Side-chain swaps in a minibinder against a DUF2190 protein

The target is a DUF2190 domain-containing protein from Oceanospirillales.

Target sequence: MSIRNDGLIKTFVADGVLQGRRLVTFGTGRMTMRQANAATDALIGVTNQIGSENHGRVDVIVSGITEVSAGASFTKGTVLTSNSEGKVVAATDPTHRIIGIALEDVETDDYAAVLLAQG

Starting binder: DNGLSAAQNREILETIPGLIKFLKGMLAKKTSKEDKAAHRQTIRNLQRIYRQTQQYLAEAEVREAREAHE

The two are predicted to dock like this:
């Protein structure tokens, strides 16, 4: 399956190890990103399939439709935020930052197609 | 062109209004000004995406109509 249409991709420095297809937030330092670990993190984008080692170069998809690892099962149309592993889960609270919308039903640990619509 | 069929684009257009309504519901709840600003930005992004998807749908409809003559 692929309903992927990556838009803008930007390159940053990795703050820690970033897994592939995970949500990212601001790291410590100039032009750095770390893996998101909470629904309250600013959600900047999604790593590509490769991710990055600490201090490496990480490509981050910031617009379009991209695949993100799912941290729970959910249905098409679910509004998504981050869990503690930088995986997408349903947003349930007004404090949750939004990465986008599920475009398909998905099971835990599958890749979800997400229309990016960050706040 | 987002590479999606007319049917896929129609489905996106059908989904977005409900999601905007969901986010407007979040704005009605007690939360910080920062949280509300983030939700308003998401709504603006969804409105932009909706307009773009209308254009993609029109393009997909033309493409698929041409292919139906084959």
């Amino acid at each position: 399956m692929s309903i992927r249409n990556d838009g803008l991709i930007k390159t940053f420095v990795a703050d820690g190890v970033l897994q592939g297809r995970r949500l990212v937030t601001f790291g410590t330092g100039r032009m750095t990103m770390r893996q998101a670990n909470a629904a309250t993190d600013a959600l900047i984008g999604v790593t590509n399939q490769i991710g990055s080692e600490n201090h490496g170069r990480v490509d981050v998809i910031v617009s379009g439709i991209t695949e993100v690892s799912a941290g729970a099962s959910f249905t098409k149309g679910t509004v998504l935020t981050s869990n503690s592993e930088g995986k997408v889960v349903a947003a349930t609270d007004p404090t949750h930052r939004i990465i986008g919308i599920a475009l398909e039903d998905v099971e835990t640990d599958d890749y979800a197609a997400v229309l990016l619509a960050q706040g | 062109d987002n590479g999606l069929s007319a049917a896929q684009n129609r489905e996106i257009l059908e989904t977005i209004p409900g999601l905007i309504k969901f986010l407007k519901g979040m704005l009605a709840k007690k939360t910080s000004k920062e949280d509300k600003a983030a939700h308003r930005q998401t709504i603006r992004n969804l409105q932009r995406i909706y307009r773009q998807t209308q254009q993609y749908l029109a393009e997909a409809e033309v493409r698929e109509a041409r292919e139906a003559h084959e």

All structures and binding changes here are computed predictions, not measurements.

1. Q: Binder loop residue K30 only grazes target P94. Is a gain, a loss or no change predicted from K30A?

A: A gain. Alanine stays at the fringe, while binder L4 reaches target I65 and the binder's T31 and T42 lose touch with target P94 and A117, respectively. These contacts offer no clear explanation. The variant becomes the baseline, the design that subsequent swaps build on and are compared with.

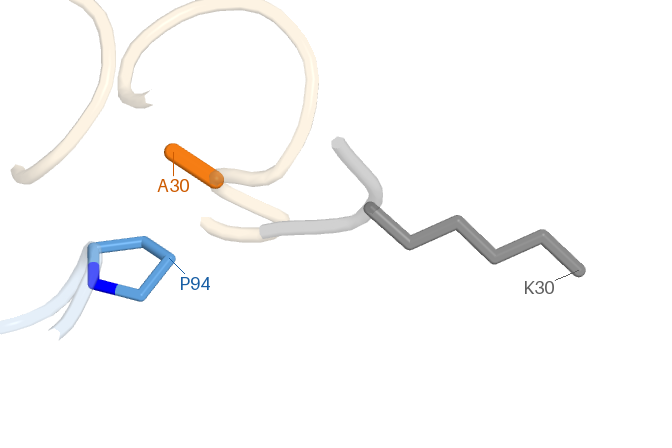
K30A beside target P94, with the old side chain in gray, the new one in orange and the target in blue. In every panel, a dashed line is a polar contact in that particular model; the text goes by what most predictions agree on, which may be fewer bonds.

2. Q: In the binder's second helix, T42 rests against target I98 and hydrogen-bonds to the backbone of target G119. Does predicted binding get worse or better with T42I?

A: Much worse. Isoleucine touches both residues but has no hydroxyl to make the hydrogen bond, which probably accounts for the loss. T42 stays.

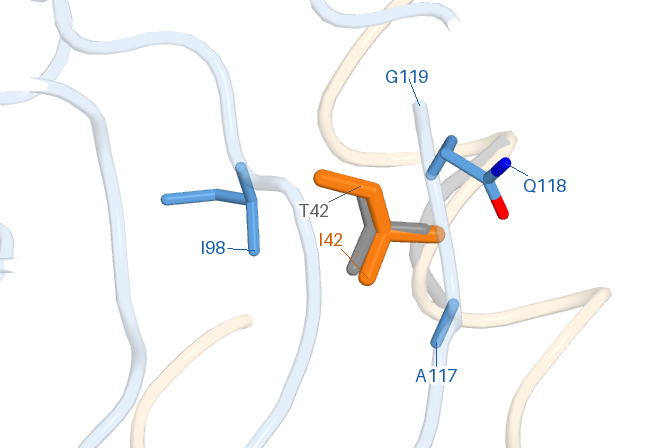
T42I with target I98, A117, Q118 and G119.

3. Q: Binder A38, in the second helix, lies against target R97. Claim: A38Q improves on the baseline. Agree or disagree?

A: Disagree; it is predicted to bind worse. Glutamine still meets R97, and binder D35 gains a salt bridge to that arginine, but binder T42 loses its hydrogen bond. The longer side chain may nudge the helix out of position.

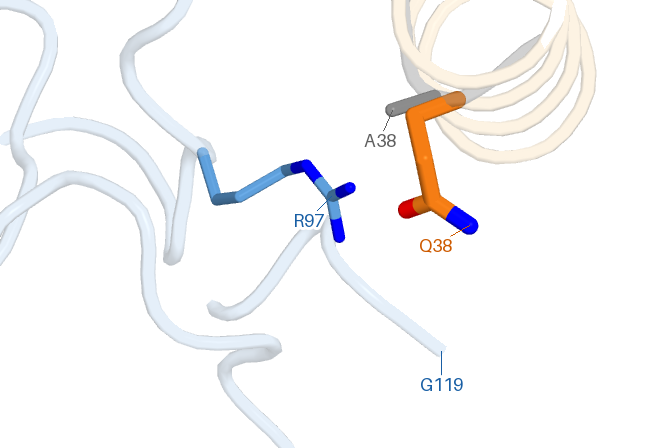
A38Q with target R97 and G119.

4. Q: A38Y puts an aromatic ring in place of the same alanine next to target R97. Gain, loss or no change?

A: A predicted loss. Tyrosine reaches target R97, I98 and G119 and hydrogen-bonds to the I98 backbone, yet binder T42 parts from I98 and binder N45 from target A117. Both larger residues seem to disturb their neighbours, and alanine stays.

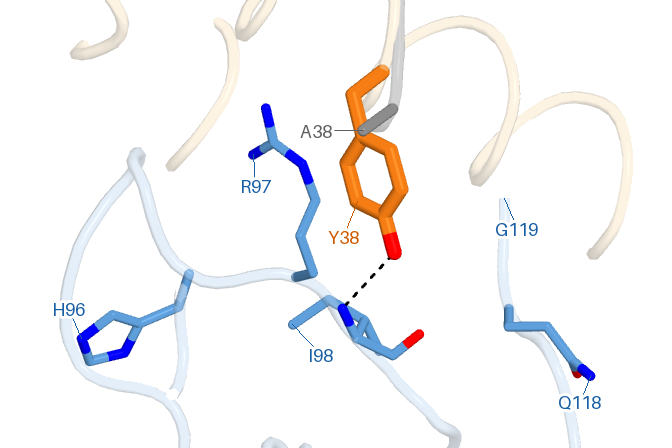
A38Y with target H96, R97, I98, Q118 and G119.

5. Q: Farther along the second helix, binder I49 sits against target L115 and A117. Is binding expected to get worse or better with I49K?

A: Far worse. Lysine only skims target L115 and L116. A charged, flexible side chain is probably a poor substitute for isoleucine on this nonpolar patch, and the baseline stands.

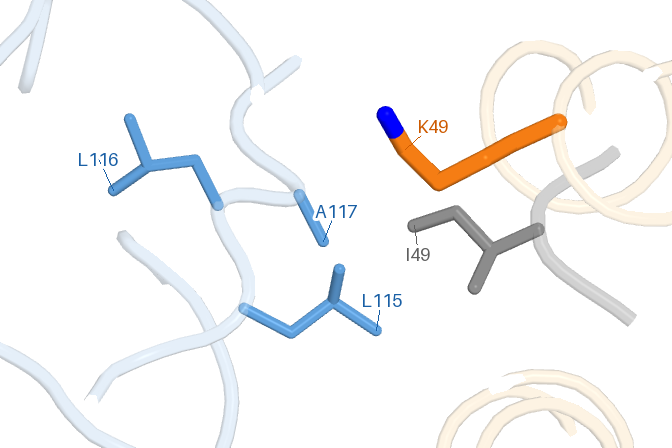
I49K with target L115, L116 and A117.

6. Q: In the binder's first helix, L19 contacts target I101. Claim: the L19Y variant binds better than the baseline. Agree or disagree?

A: Disagree; modelled binding weakens. Tyrosine spreads across target G77, T78, V79 and I101 and hydrogen-bonds to the G77 backbone. Despite the added contacts, the ring may be too bulky for the helix to sit comfortably. The swap is dropped.

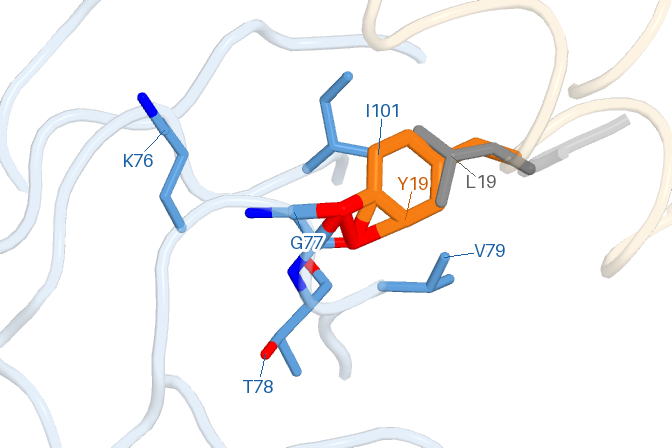
L19Y with target K76, G77, T78, V79 and I101.

7. Q: Binder N45, in the second helix, touches target A117 and hydrogen-bonds to the backbone of target Q118. Gain, loss or no change from N45Y?

A: A large predicted loss. The tyrosine cannot be placed reliably, so there are no contacts to interpret. A ring may simply not fit this close to the target backbone. N45 stays.

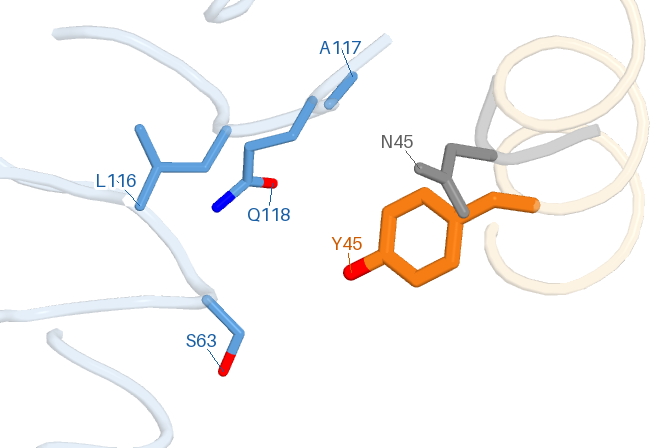
N45Y with target S63, L116, A117 and Q118.

8. Q: Binder T15, in the first helix, makes only glancing contact with target G77. Would you expect worse or better binding with T15I?

A: Better, by the prediction. Isoleucine leans on target K76, although binder L4 leaves target I65. The hydrocarbon stretch of the lysine plausibly suits a nonpolar partner better than it suits threonine. T15I joins K30A in the baseline.

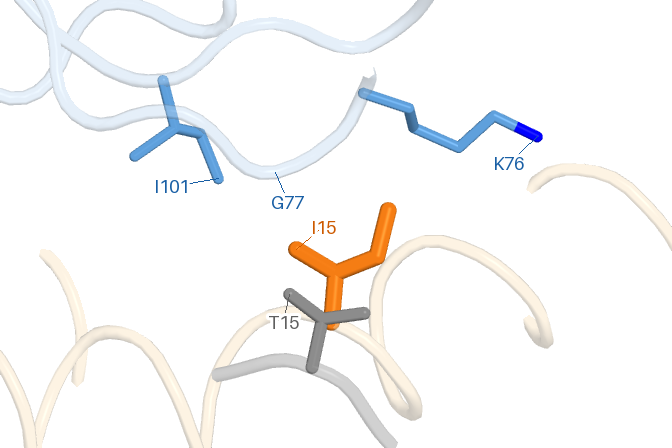
T15I with target K76, G77 and I101.

9. Q: Binder N45 still touches target A117 and bonds to the target's Q118 backbone. Claim: N45D makes a better binder. Agree or disagree?

A: Disagree; computed binding is worse. Aspartate keeps both interactions, so the contacts alone do not explain the result. One possibility is the cost of partly shielding a negative charge from water. The baseline keeps asparagine.

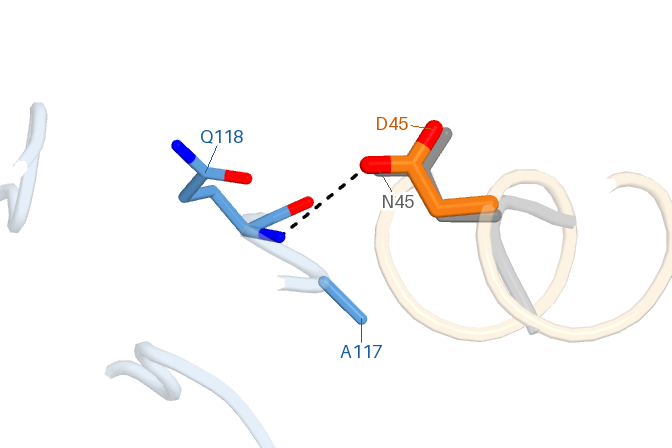
N45D with target A117 and Q118.

10. Q: In the current baseline, the first helix's L19 lies against target G77, V79 and I101. Gain, loss or no change from L19A?

A: A large predicted gain. Alanine itself touches only I101, but contacts appear along the helix: binder E11 with target M1, binder I16 with target L115, and binder L23 with target V79. Binder I49 gives up target A117. A small side chain probably lets the whole first helix settle more snugly. L19A enters the baseline.

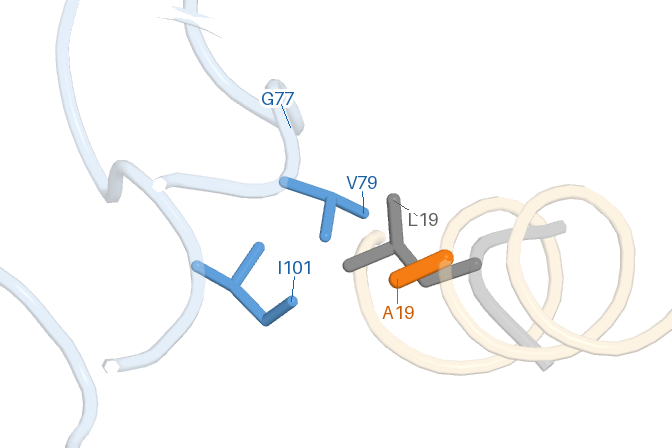
L19A with target G77, V79 and I101.

11. Q: Binder K21, in the first helix, has no lasting contact with the target. Does predicted binding get worse or better with K21E?

A: Most likely neither. Glutamate also finds no regular partner, so the charge reversal presumably happens too far from the interface to matter. K21 stays.

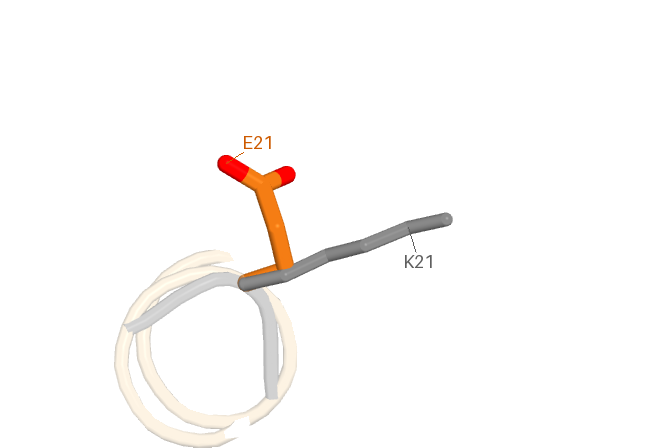
K21E, with no target residue near enough to be drawn.

12. Q: Binder A19 now touches target I101. Claim: adding a hydroxyl with A19S beats the baseline. Agree or disagree?

A: Disagree; the two are predicted to be about equal. Serine keeps the I101 contact and hydrogen-bonds to the backbone of target G77, as tyrosine does. Across the residues tried here, small size appears to matter more than that bond. Alanine is retained.

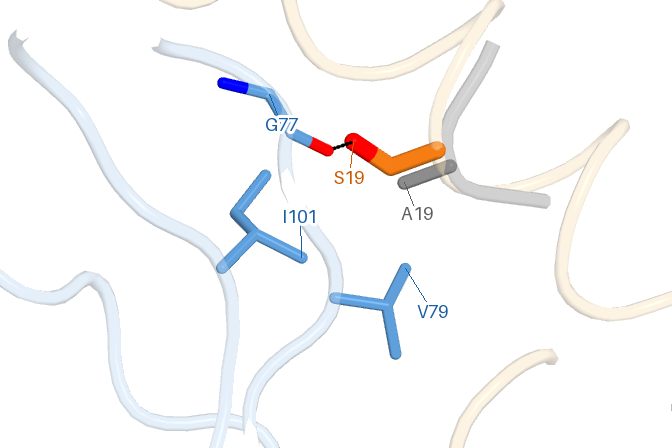
A19S with target G77, V79 and I101.

13. Q: Binder Q41, in the second helix, rests against target G119. Gain, loss or no change from Q41R?

A: Essentially no predicted change. Arginine keeps the contact and adds a hydrogen bond to the G119 backbone, but brings its positive charge near target R97. The bond and the repulsion may cancel. The baseline is unchanged.

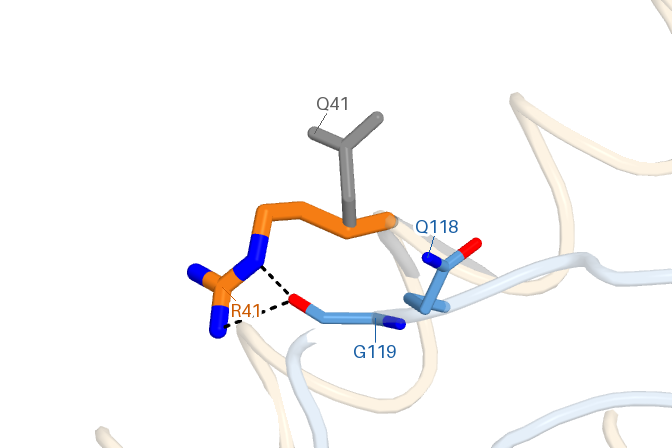
Q41R with target Q118 and G119.

14. Q: Early in the first helix, binder Q8 touches target M1. Is modelled binding worse or better with Q8R?

A: Neither, most likely. Arginine lies against target I3 and forms a salt bridge with target E104, while binder E11 loses its contact with M1. This looks like an even trade, and salt bridges exposed to water often add little. Q8 stays.

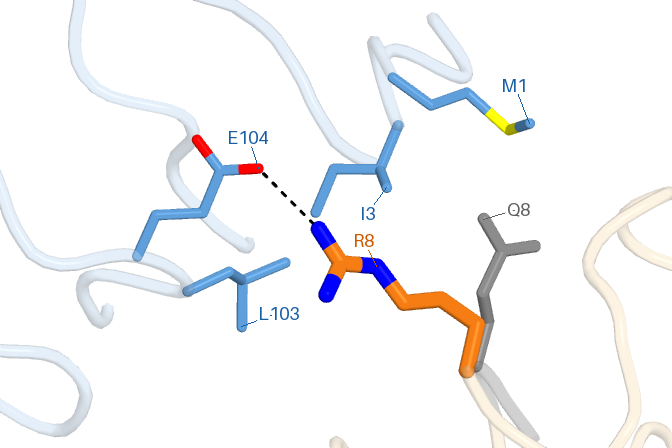
Q8R with target M1, I3, L103 and E104.

15. Q: N45T replaces the binder asparagine that meets target A117 and bonds to the target's Q118 backbone. Claim: this variant outdoes the baseline. Agree or disagree?

A: Disagree; expected binding is about the same. Threonine keeps the A117 contact without the hydrogen bond. Set beside tyrosine and aspartate, this suggests that being compact and neutral counts for more than the bond does. The swap is not carried forward.

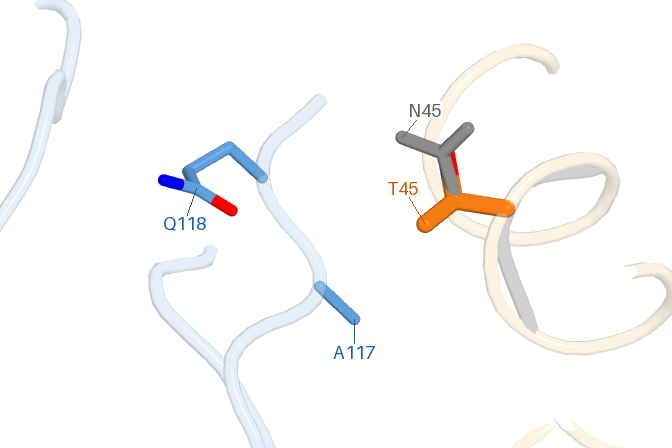
N45T with target A117 and Q118.

16. Q: Late in the first helix, binder M26 stretches along the target loop of A91, T92, D93 and P94. Gain, loss or no change from M26E?

A: No appreciable change is predicted. Glutamate touches only P94, and the contacts do not show why this costs so little. Perhaps methionine's wider reach contributes little in the first place. M26 stays.

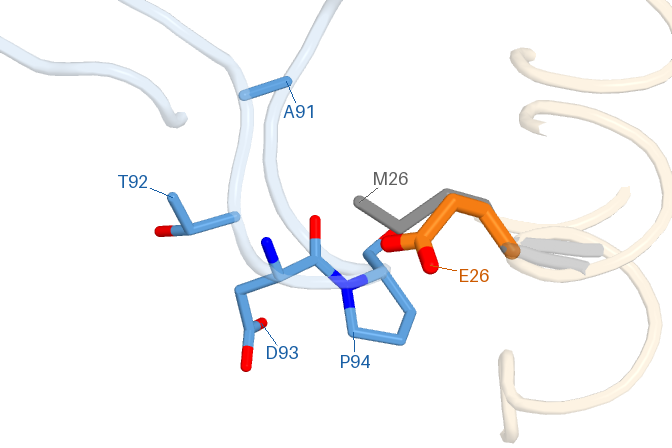
M26E with target A91, T92, D93 and P94.

The best variant overall is K30A/T15I/L19A. It is predicted to bind far better than the starting binder, and its interface is modelled with confidence.

Final binder: DNGLSAAQNREILEIIPGAIKFLKGMLAKATSKEDKAAHRQTIRNLQRIYRQTQQYLAEAEVREAREAHE

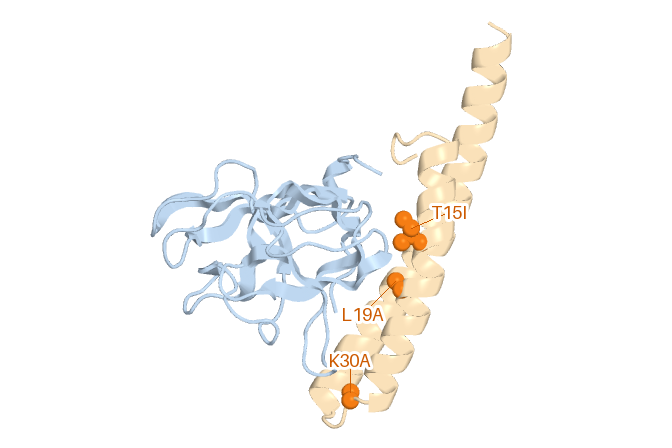
The whole final complex, with the target in pale blue, the binder in pale orange and the K30A/T15I/L19A side chains as orange spheres.

What does this target want from a binder? Along the binder's first helix, the predictions favor a small residue, alanine or serine, at position 19 opposite target I101, with larger nonpolar side chains around it. These include I15 against target K76, which also forms a salt bridge with binder E11. Binder I16, F22 and L23 cover target L115, V79 and I98 between them, though no swap tests their importance. In the binder's connecting loop, alanine is favored over lysine at 30, for unclear reasons.

Along the binder's second helix, the predictions favor alanine at 38 beside target R97, threonine at 42 bonding to the target's G119 backbone, a compact neutral residue at 45 beside target A117, and nonpolar isoleucine at 49 against target L115. Binder positions 8, 21, 26 and 41 each tolerate the swap tried, without benefit.

The predictions argue against bulk at binder positions 19, 38 and 45, a negative charge at 45, lysine at 49, and trading the hydroxyl at 42 for a larger nonpolar group. Extra contacts from one side chain are no guarantee of better predicted binding; how well it lets its neighbours fit appears to matter as much.